# Tuning an antibody Fv against a bacterial 2Fe-2S ferredoxin-type domain-containing protein

The target sequence: MPIVTLMPSGRFIEVPSGTLLFDAACRAGLPVASSCSAEAVCGKCVMKIQSGMEKLSAPTEHEKRLLLRDKREASERISCMVRLYGDCTVSTSYW

The starting Fv, numbered sequentially along each chain: VH: EVQLVQSGAEVKKPGESLKISCRGSGYGFRLGVAGWVRQMPGKGLEWMGIINPSDSDTRYSPSFQGQVTISADKSINTAYLQWSSLKASDTAMYYCARGISIIMEEDEAHEYWGQGTLVTVSS VL: DIQMTQSPSSLSASVGDRVTITCRASQSVGNSLNWYQQKPGKTPKLLIYAASRLLSGVPSRFSGSGSGTDFTLTISSLQPEDFATYYCQQDYEDPSYSFGQGTKVEIK

Backbone model:
């Protein structure tokens, strides 16, 4: 089962393969920013992938457009559009 | 049973070096983000720093930056705390702790602390 | 570095009393606030994480509330085994993860 390490708190959560990154973070007790309830519209639930990017679902063209629109870095993903298939470490400034 | 096991108590003299350890044991147990906590005699808890063994990301609290070295060996599930030159003021209990872990399907949270390593530094 | 200030520093209470301990952060920590219990000679024990979430096996008489800078640990009906020192801790800003100074709870 994938394990997500959430920095800076250092919490980690073991989740079923294919779990949304957004859902993993919320279940771990972290206040994930979202105005769209994880419906992939607002792009506010961005997280930096510190390690394990290759273990995540590839970005859809929709995710790529939101990341470009908001001038996000290559290490950043929209957590409500990301599925977990292996271990990763993620962070954000808002939790 | 899953647990963090620390190395035994140490009695040292000022100026000596020391490395103490914290090993995660138990079936399937992973040493996640791990850290060290100091408790001086009769005092409260002080977080010293952390390490994520998966990428070796190591971060120190400002009071401890340059005073100690935190490291890990992922292959044996072990974190370390070390001093190059001990001072009498380093006399304290040292705990290791793993970050809070959650198993989503069980909706349960767990935490793990080592039993503590007493370090006594005196002439 | 985020400073965590607890009050009171100590208190005495009778079995059955409602006990309230407060913790104030020098800047917002969101809900990234944990509560620990430590009995003399023992390792610290996590009671509450994310301000209000009880760890498995923690009695329901313990509860946590608050967000931002002001947090409260409440023991609804104090029991003899609750004699301990209680610490708040922020895990919002690594790596300091600062602890409060502690609140010693003594049973009258």
């Amino acid at each position: 089962m994938p394990i997500v390490t959430l920095m800076p708190s250092g919490r980690f959560i073991e989740v079923p393969s294919g779990t949304l990154l957004f859902d993993a973070a919320c279940r771990a007790g972290l206040p994930v920013a979202s105005s769209c309830s994880a419906e992939a519209v607002c792009g506010k639930c961005v997280m930096k992938i510190q390690s394990g990017m290759e273990k995540l679902s590839a970005p859809t063209e929709h995710e790529k457009r939101l990341l470009l629109r908001d001038k996000r870095e290559a290490s950043e993903r929209i957590s409500c559009m990301v599925r977990l298939y292996g271990d990763c470490t993620v962070s954000t400034s808002y939790w | 049973e899953v647990q963090l096991v620390q190395s035994g108590a140490e009695v040292k003299k000022p100026g000596e070096s020391l490395k103490i350890s914290c090993r995660g044991s138990g079936y399937g147990f992973r040493l996640g983000v791990a850290g060290w906590v100091r408790q001086m005699p009769g005092k409260g808890l002080e977080w010293m720093g952390i390490i994520n063994p998966s990428d070796s990301d190591t971060r120190y609290s400002p009071s401890f930056q340059g005073q100690v070295t935190i490291s890990a060996d992922k292959s044996i599930n072990t974190a370390y705390l070390q001093w190059s030159s001990l001072k009498a003021s380093d006399t304290a209990m040292y705990y290791c702790a793993r970050g809070i872990s959650i198993i989503m399907e069980e909706d349960e949270a767990h935490e793990y602390w080592g039993q503590g390593t007493l370090v006594t530094v005196s002439s | 570095d985020i400073q965590m200030t607890q009050s009171p520093s100590s208190l005495s209470a009778s079995v059955g009393d409602r006990v309230t301990i407060t913790c104030r952060a020098s800047q917002s920590v969101g809900n990234s606030l944990n509560w620990y219990q430590q009995k003399p000679g023992k390792t610290p024990k996590l009671l509450i994480y994310a301000a209000s979430r009880l760890l498995s096996g923690v009695p329901s008489r313990f509860s946590g509330s608050g967000s931002g800078t002001d947090f409260t640990l409440t023991i609804s009906s104090l029991q003899p085994e609750d004699f301990a020192t209680y610490y708040c801790q922020q895990d919002y800003e690594d790596p300091s993860y600062s602890f409060g100074q502690g609140t010693k709870v003594e049973i009258k």

All structures and binding effects here were computed, not measured.

## VH E105D

We begin in CDR-H3, where VH E105 rested against target P16. Think of E105D as a predicted downgrade to binding. Aspartate kept both the charge and the contact, so its shorter reach may have mattered. The starting design remained the parent sequence.

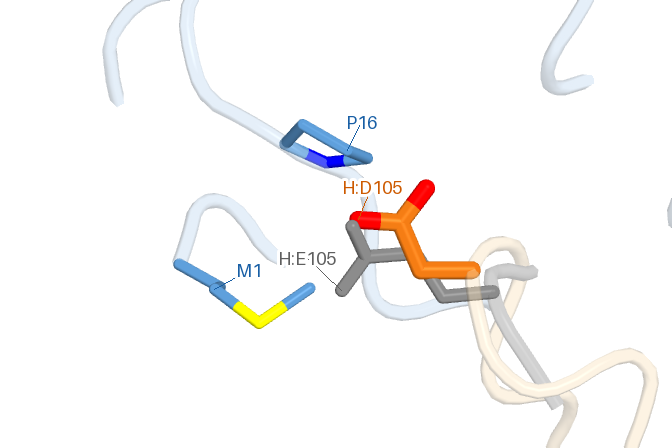
VH E105D near target M1 and P16, with the old side chain gray, the new one orange and target residues blue. Only one of the repeated predictions is pictured each time, with dashes for its possible hydrogen bonds; the text goes by what most predictions agree on, which may be fewer bonds.

## VH I100H

VH I100 made a backbone-to-backbone hydrogen bond with target F12. I100H left the modelled hold on the target far looser than the parent sequence's. The candidate could not be placed reliably; perhaps a polar ring fitted poorly where the backbones met.

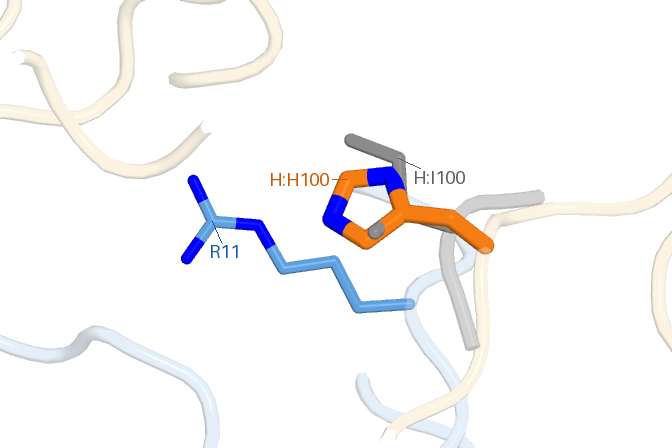
VH I100H beside target R11.

## VH G32S, VH D55Y and VL D94L

VH G32 grazed target F12, VH D55 brushed target Q50 and S51, and VL D94 lay against target P8. Modelling suggested that, with these substitutions, the binder lost affinity. The tyrosine settled against Q50 and S51 and hydrogen-bonded to the Q50 backbone, while the other contacts persisted. No single substitution could be blamed.

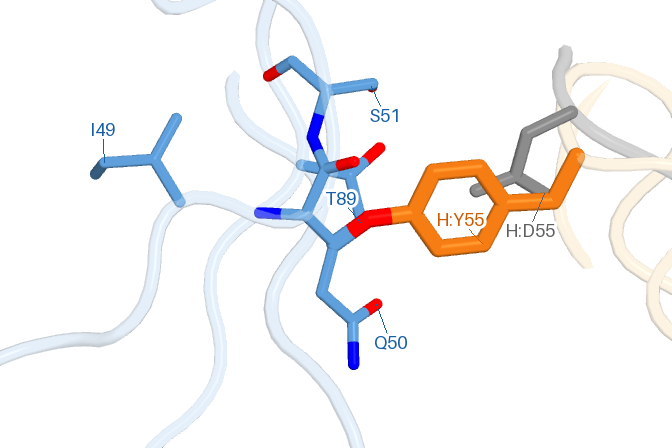
VH D55Y with target I49, Q50, S51 and T89.

## VL Y49I

The framework residue VL Y49 lightly contacted target R11 and A28. The Y49I candidate's predicted binding underperformed the parent sequence. Isoleucine kept those light contacts, and VH N52, D55 and D57 picked up target M7 or Q50. However, VL R53 lost its hydrogen bond to the target C26 backbone, a possible cause.

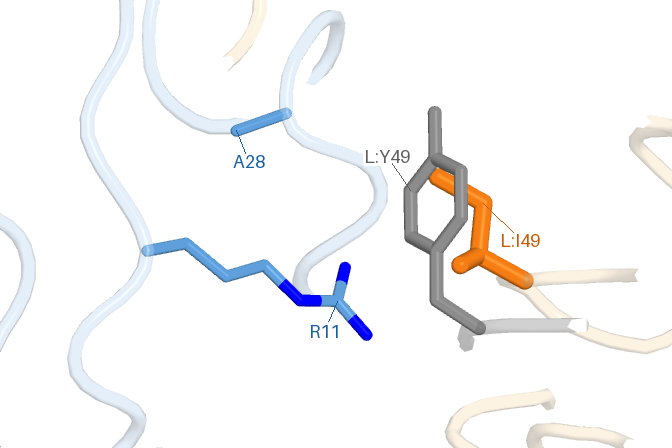
VL Y49I near target R11 and A28.

## VL Y92D

Next came VL Y92D, replacing a ring that leaned on target W95. Predicted affinity was maintained. Aspartate only skimmed target Y94 and W95, while VH N52 reached target M7. The aromatic contact seemed dispensable, but the parent sequence stayed.

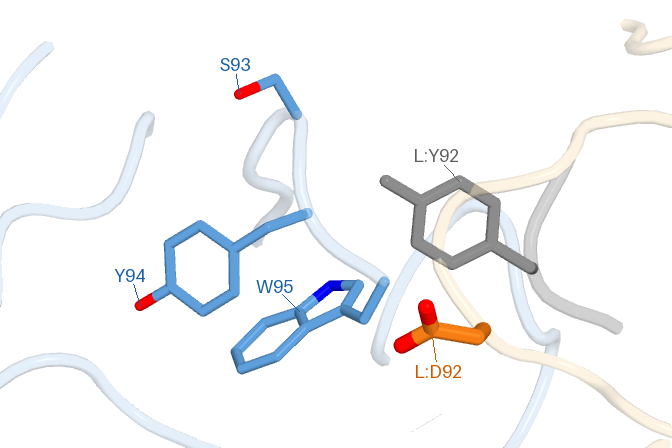
VL Y92D with target S93, Y94 and W95.

## VL A50H

VL A50 sat against target G29. When A50H was introduced, computed binding declined. Histidine added a hydrogen bond to the G29 backbone, and VH E105 reached target M1, yet VL R53 again lost its bond to target C26. The larger side chain may have disturbed its neighbourhood.

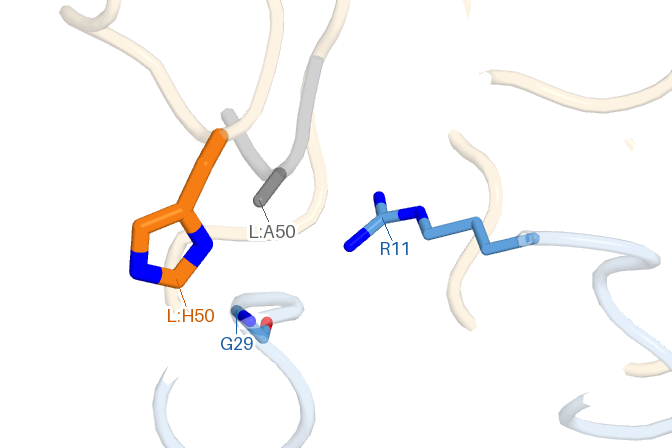
VL A50H near target R11 and G29.

## VH V33P

In CDR-H1, VH V33 touched target M7 and G10. Think of V33P as an upgrade to predicted binding. Proline kept both contacts and added target T5 and F12, suggesting that its compact, nonpolar ring suited this strand surface. CDR-H2 engaged target M7 and Q50, although VL Y97 lost its hydrogen bond to the target P8 backbone. This became the parent sequence.

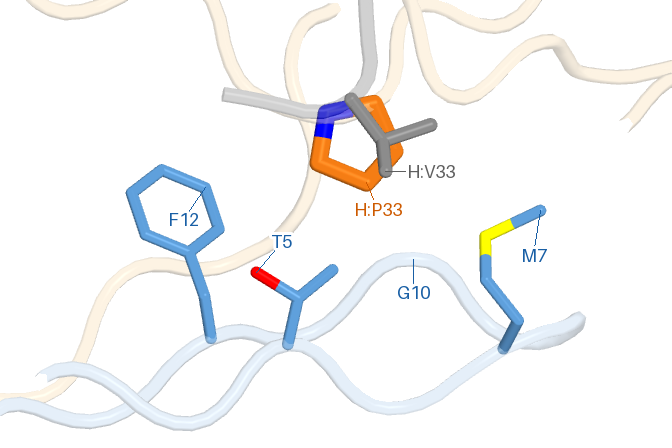
VH V33P with target T5, M7, G10 and F12.

## VH D57I, VH R59E and VH D107S

VH D57 touched target M7, VH R59 touched target P8, and both hydrogen-bonded to target Q50; VH D107 had no lasting partner. Together, these substitutions loosened the predicted hold. The isoleucine met Q50 and the glutamate stayed by P8, but their hydrogen bonds to Q50 vanished, as did that of VH D55. That loss may have contributed, though the effects could not be separated.

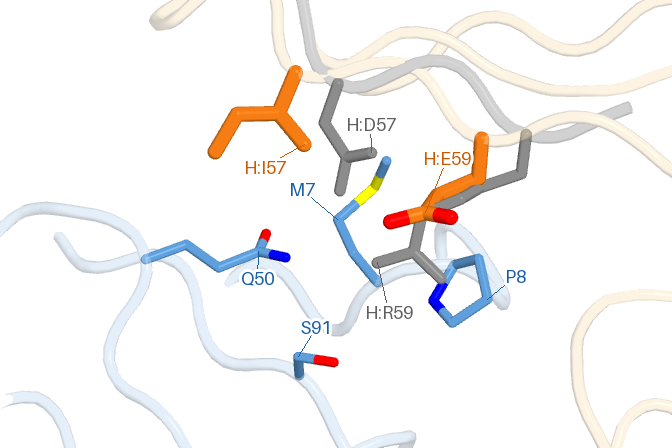
VH R59E and D57I with target M7, P8, Q50 and S91.

## VH S54A, VH I100V and VL S32E

VH S54 grazed target T89, and VL S32 grazed target P31. VH I100 now lay against target R11 while bonding to the F12 backbone. Modelling suggested that this candidate gained affinity, and all three substitutions were carried forward.

Alanine made no persistent contact, and valine preserved the backbone bond. Glutamate formed a salt bridge with target R11 and nestled against L30 and P31, while VH R30 paired with target E14. Charge pairing may have helped, but the credit belonged to the set.

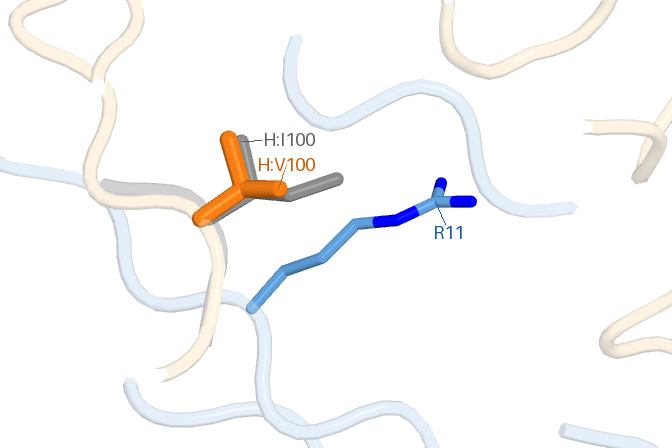
VH I100V beside target R11.

## VH P33K

VH P33 covered target T5, M7, G10 and F12. The P33K candidate's predicted binding fell far short of the parent sequence's. No dependable binding arrangement emerged. A long, charged side chain probably could not fit this largely nonpolar patch.

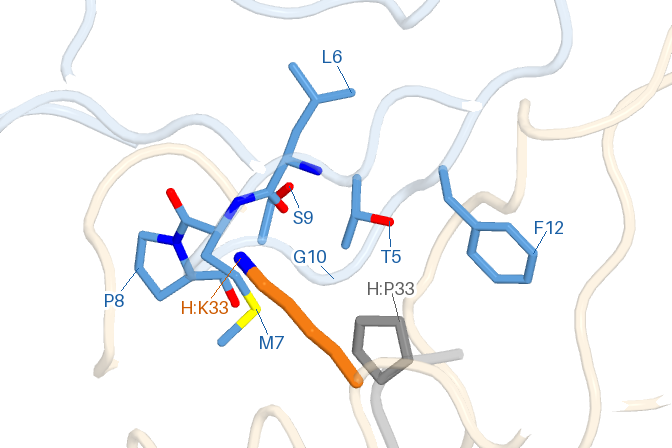
VH P33K, laid onto the earlier design's pose, near target T5, M7, G10 and F12.

## VH S101F

Then came VH S101F, where serine had touched target F12. Predicted affinity improved. Phenylalanine spanned target F12 and E14, plausibly burying more surface alongside the paired backbones. This became the parent sequence.

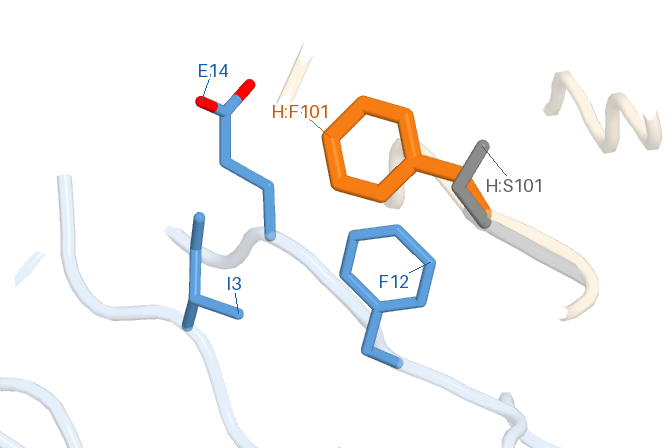
VH S101F with target I3, F12 and E14.

## VL E32R

VL E32 formed a salt bridge with target R11. When E32R reversed the charge, computed binding held steady. Arginine put a like charge near R11, but contacted target L30, P31 and W95 and hydrogen-bonded to the Y94 backbone. These contacts may have compensated, so the salt bridge looked replaceable. The parent sequence kept glutamate.

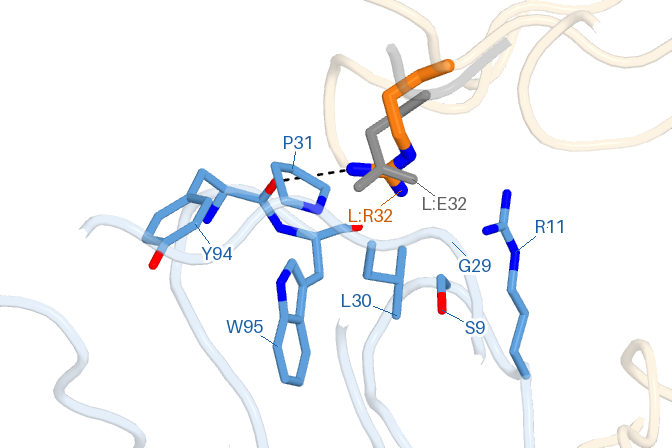
VL E32R with target R11, L30, P31, Y94 and W95.

## VH F101S, VH I103R and VH E105D

VH F101 covered target F12 and E14, VH I103 brushed E14, and VH E105 met target M1 and P16. Think of this combination as a large predicted downgrade. Arginine gained a salt bridge with E14, but serine kept only F12 and aspartate merely grazed M1. Serine at 101 and aspartate at 105 had each been the weaker option before, so both probably contributed; the arginine's own effect remained unknown.

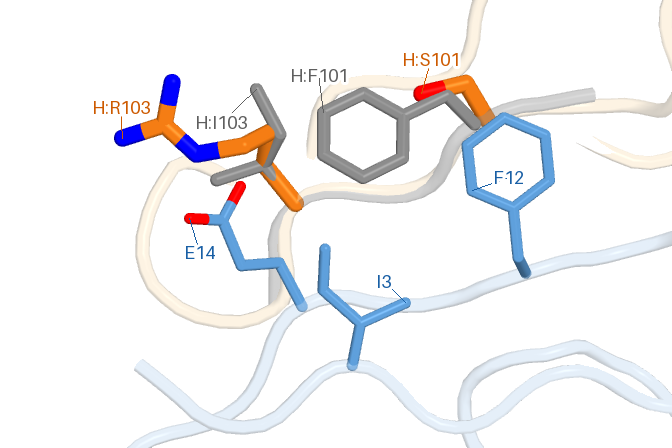
VH F101S and I103R with target I3, F12 and E14.

## VH R59S

VH R59 rested on target P8. R59S left the modelled hold about as it was. Serine scarcely reached P8, and VH D57 slipped off target M7, suggesting that these contacts contributed little. The substitution was not kept.

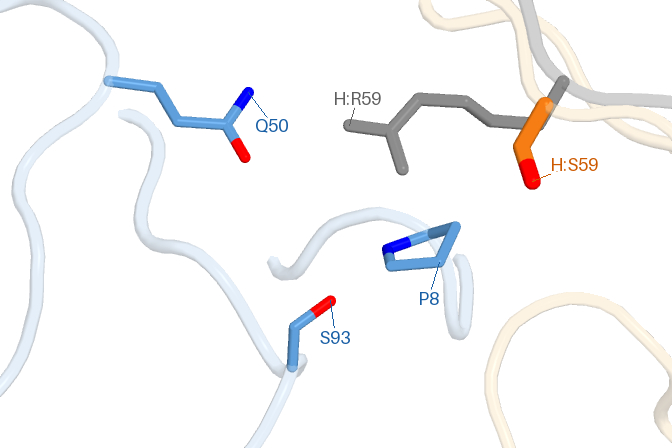
VH R59S near target P8, Q50 and S93.

## VH F101Y

Back at VH F101, the ring lay across target F12 and E14. Modelling suggested that, upon F101Y, the binder retained its affinity. Tyrosine kept both contacts and added a hydrogen bond to E14, so the ring apparently mattered more than the hydroxyl. Phenylalanine stayed.

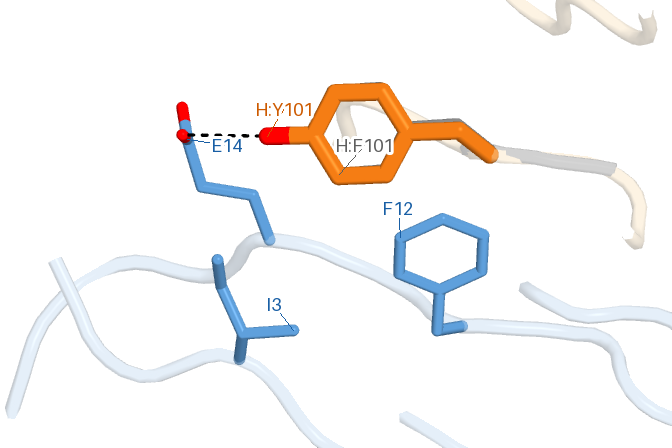
VH F101Y with target I3, F12 and E14.

## VH D57G

VH D57 touched target M7 and hydrogen-bonded to target Q50. The D57G candidate's predicted binding paralleled the parent sequence's, and it was not adopted. Glycine kept only a faint contact with M7, so this Q50 bond appeared dispensable.

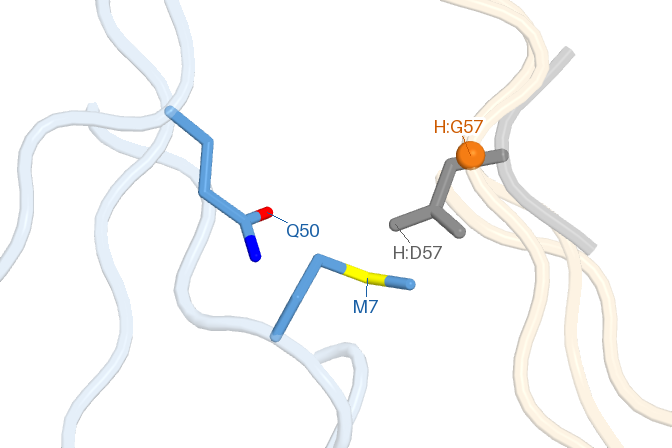
VH D57G near target M7 and Q50.

## What this target wants from a binder

The best design carried VH V33P, S54A, I100V and S101F with VL S32E. It had a confidently modelled interface and far better predicted binding than the start.

Its sequence: VH: EVQLVQSGAEVKKPGESLKISCRGSGYGFRLGPAGWVRQMPGKGLEWMGIINPADSDTRYSPSFQGQVTISADKSINTAYLQWSSLKASDTAMYYCARGVFIIMEEDEAHEYWGQGTLVTVSS VL: DIQMTQSPSSLSASVGDRVTITCRASQSVGNELNWYQQKPGKTPKLLIYAASRLLSGVPSRFSGSGSGTDFTLTISSLQPEDFATYYCQQDYEDPSYSFGQGTKVEIK

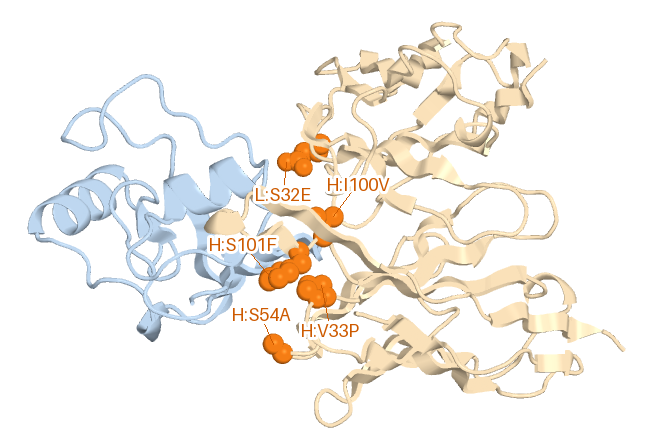
The final complex, with the target pale blue, the binder pale orange and side chains differing from the start as orange spheres.

The predictions favored a CDR-H3 whose backbone paired with target F12 and E14 through VH V100, I102 and M104. The latter two, never varied, also laid hydrophobic side chains against target I13 and the helix spanning D23 to A28. Within that loop, the preferences were a branched aliphatic residue at VH 100, an aromatic ring at 101, and glutamate over aspartate at 105. Beside it, compact proline at VH 33 suited the target patch around M7 and F12.

VL D91 and E32 paired with target R11, although position 32 also accepted arginine. VL Y49 and a small residue at VL 50 were favored, possibly because they preserved the bond from VL R53 to target C26. VH 57, VH 59 and VL 92 each tolerated a smaller side chain.

Above all, the predictions argued against lysine at VH 33, histidine at VH 100, and trading established packing for an extra hydrogen bond or salt bridge.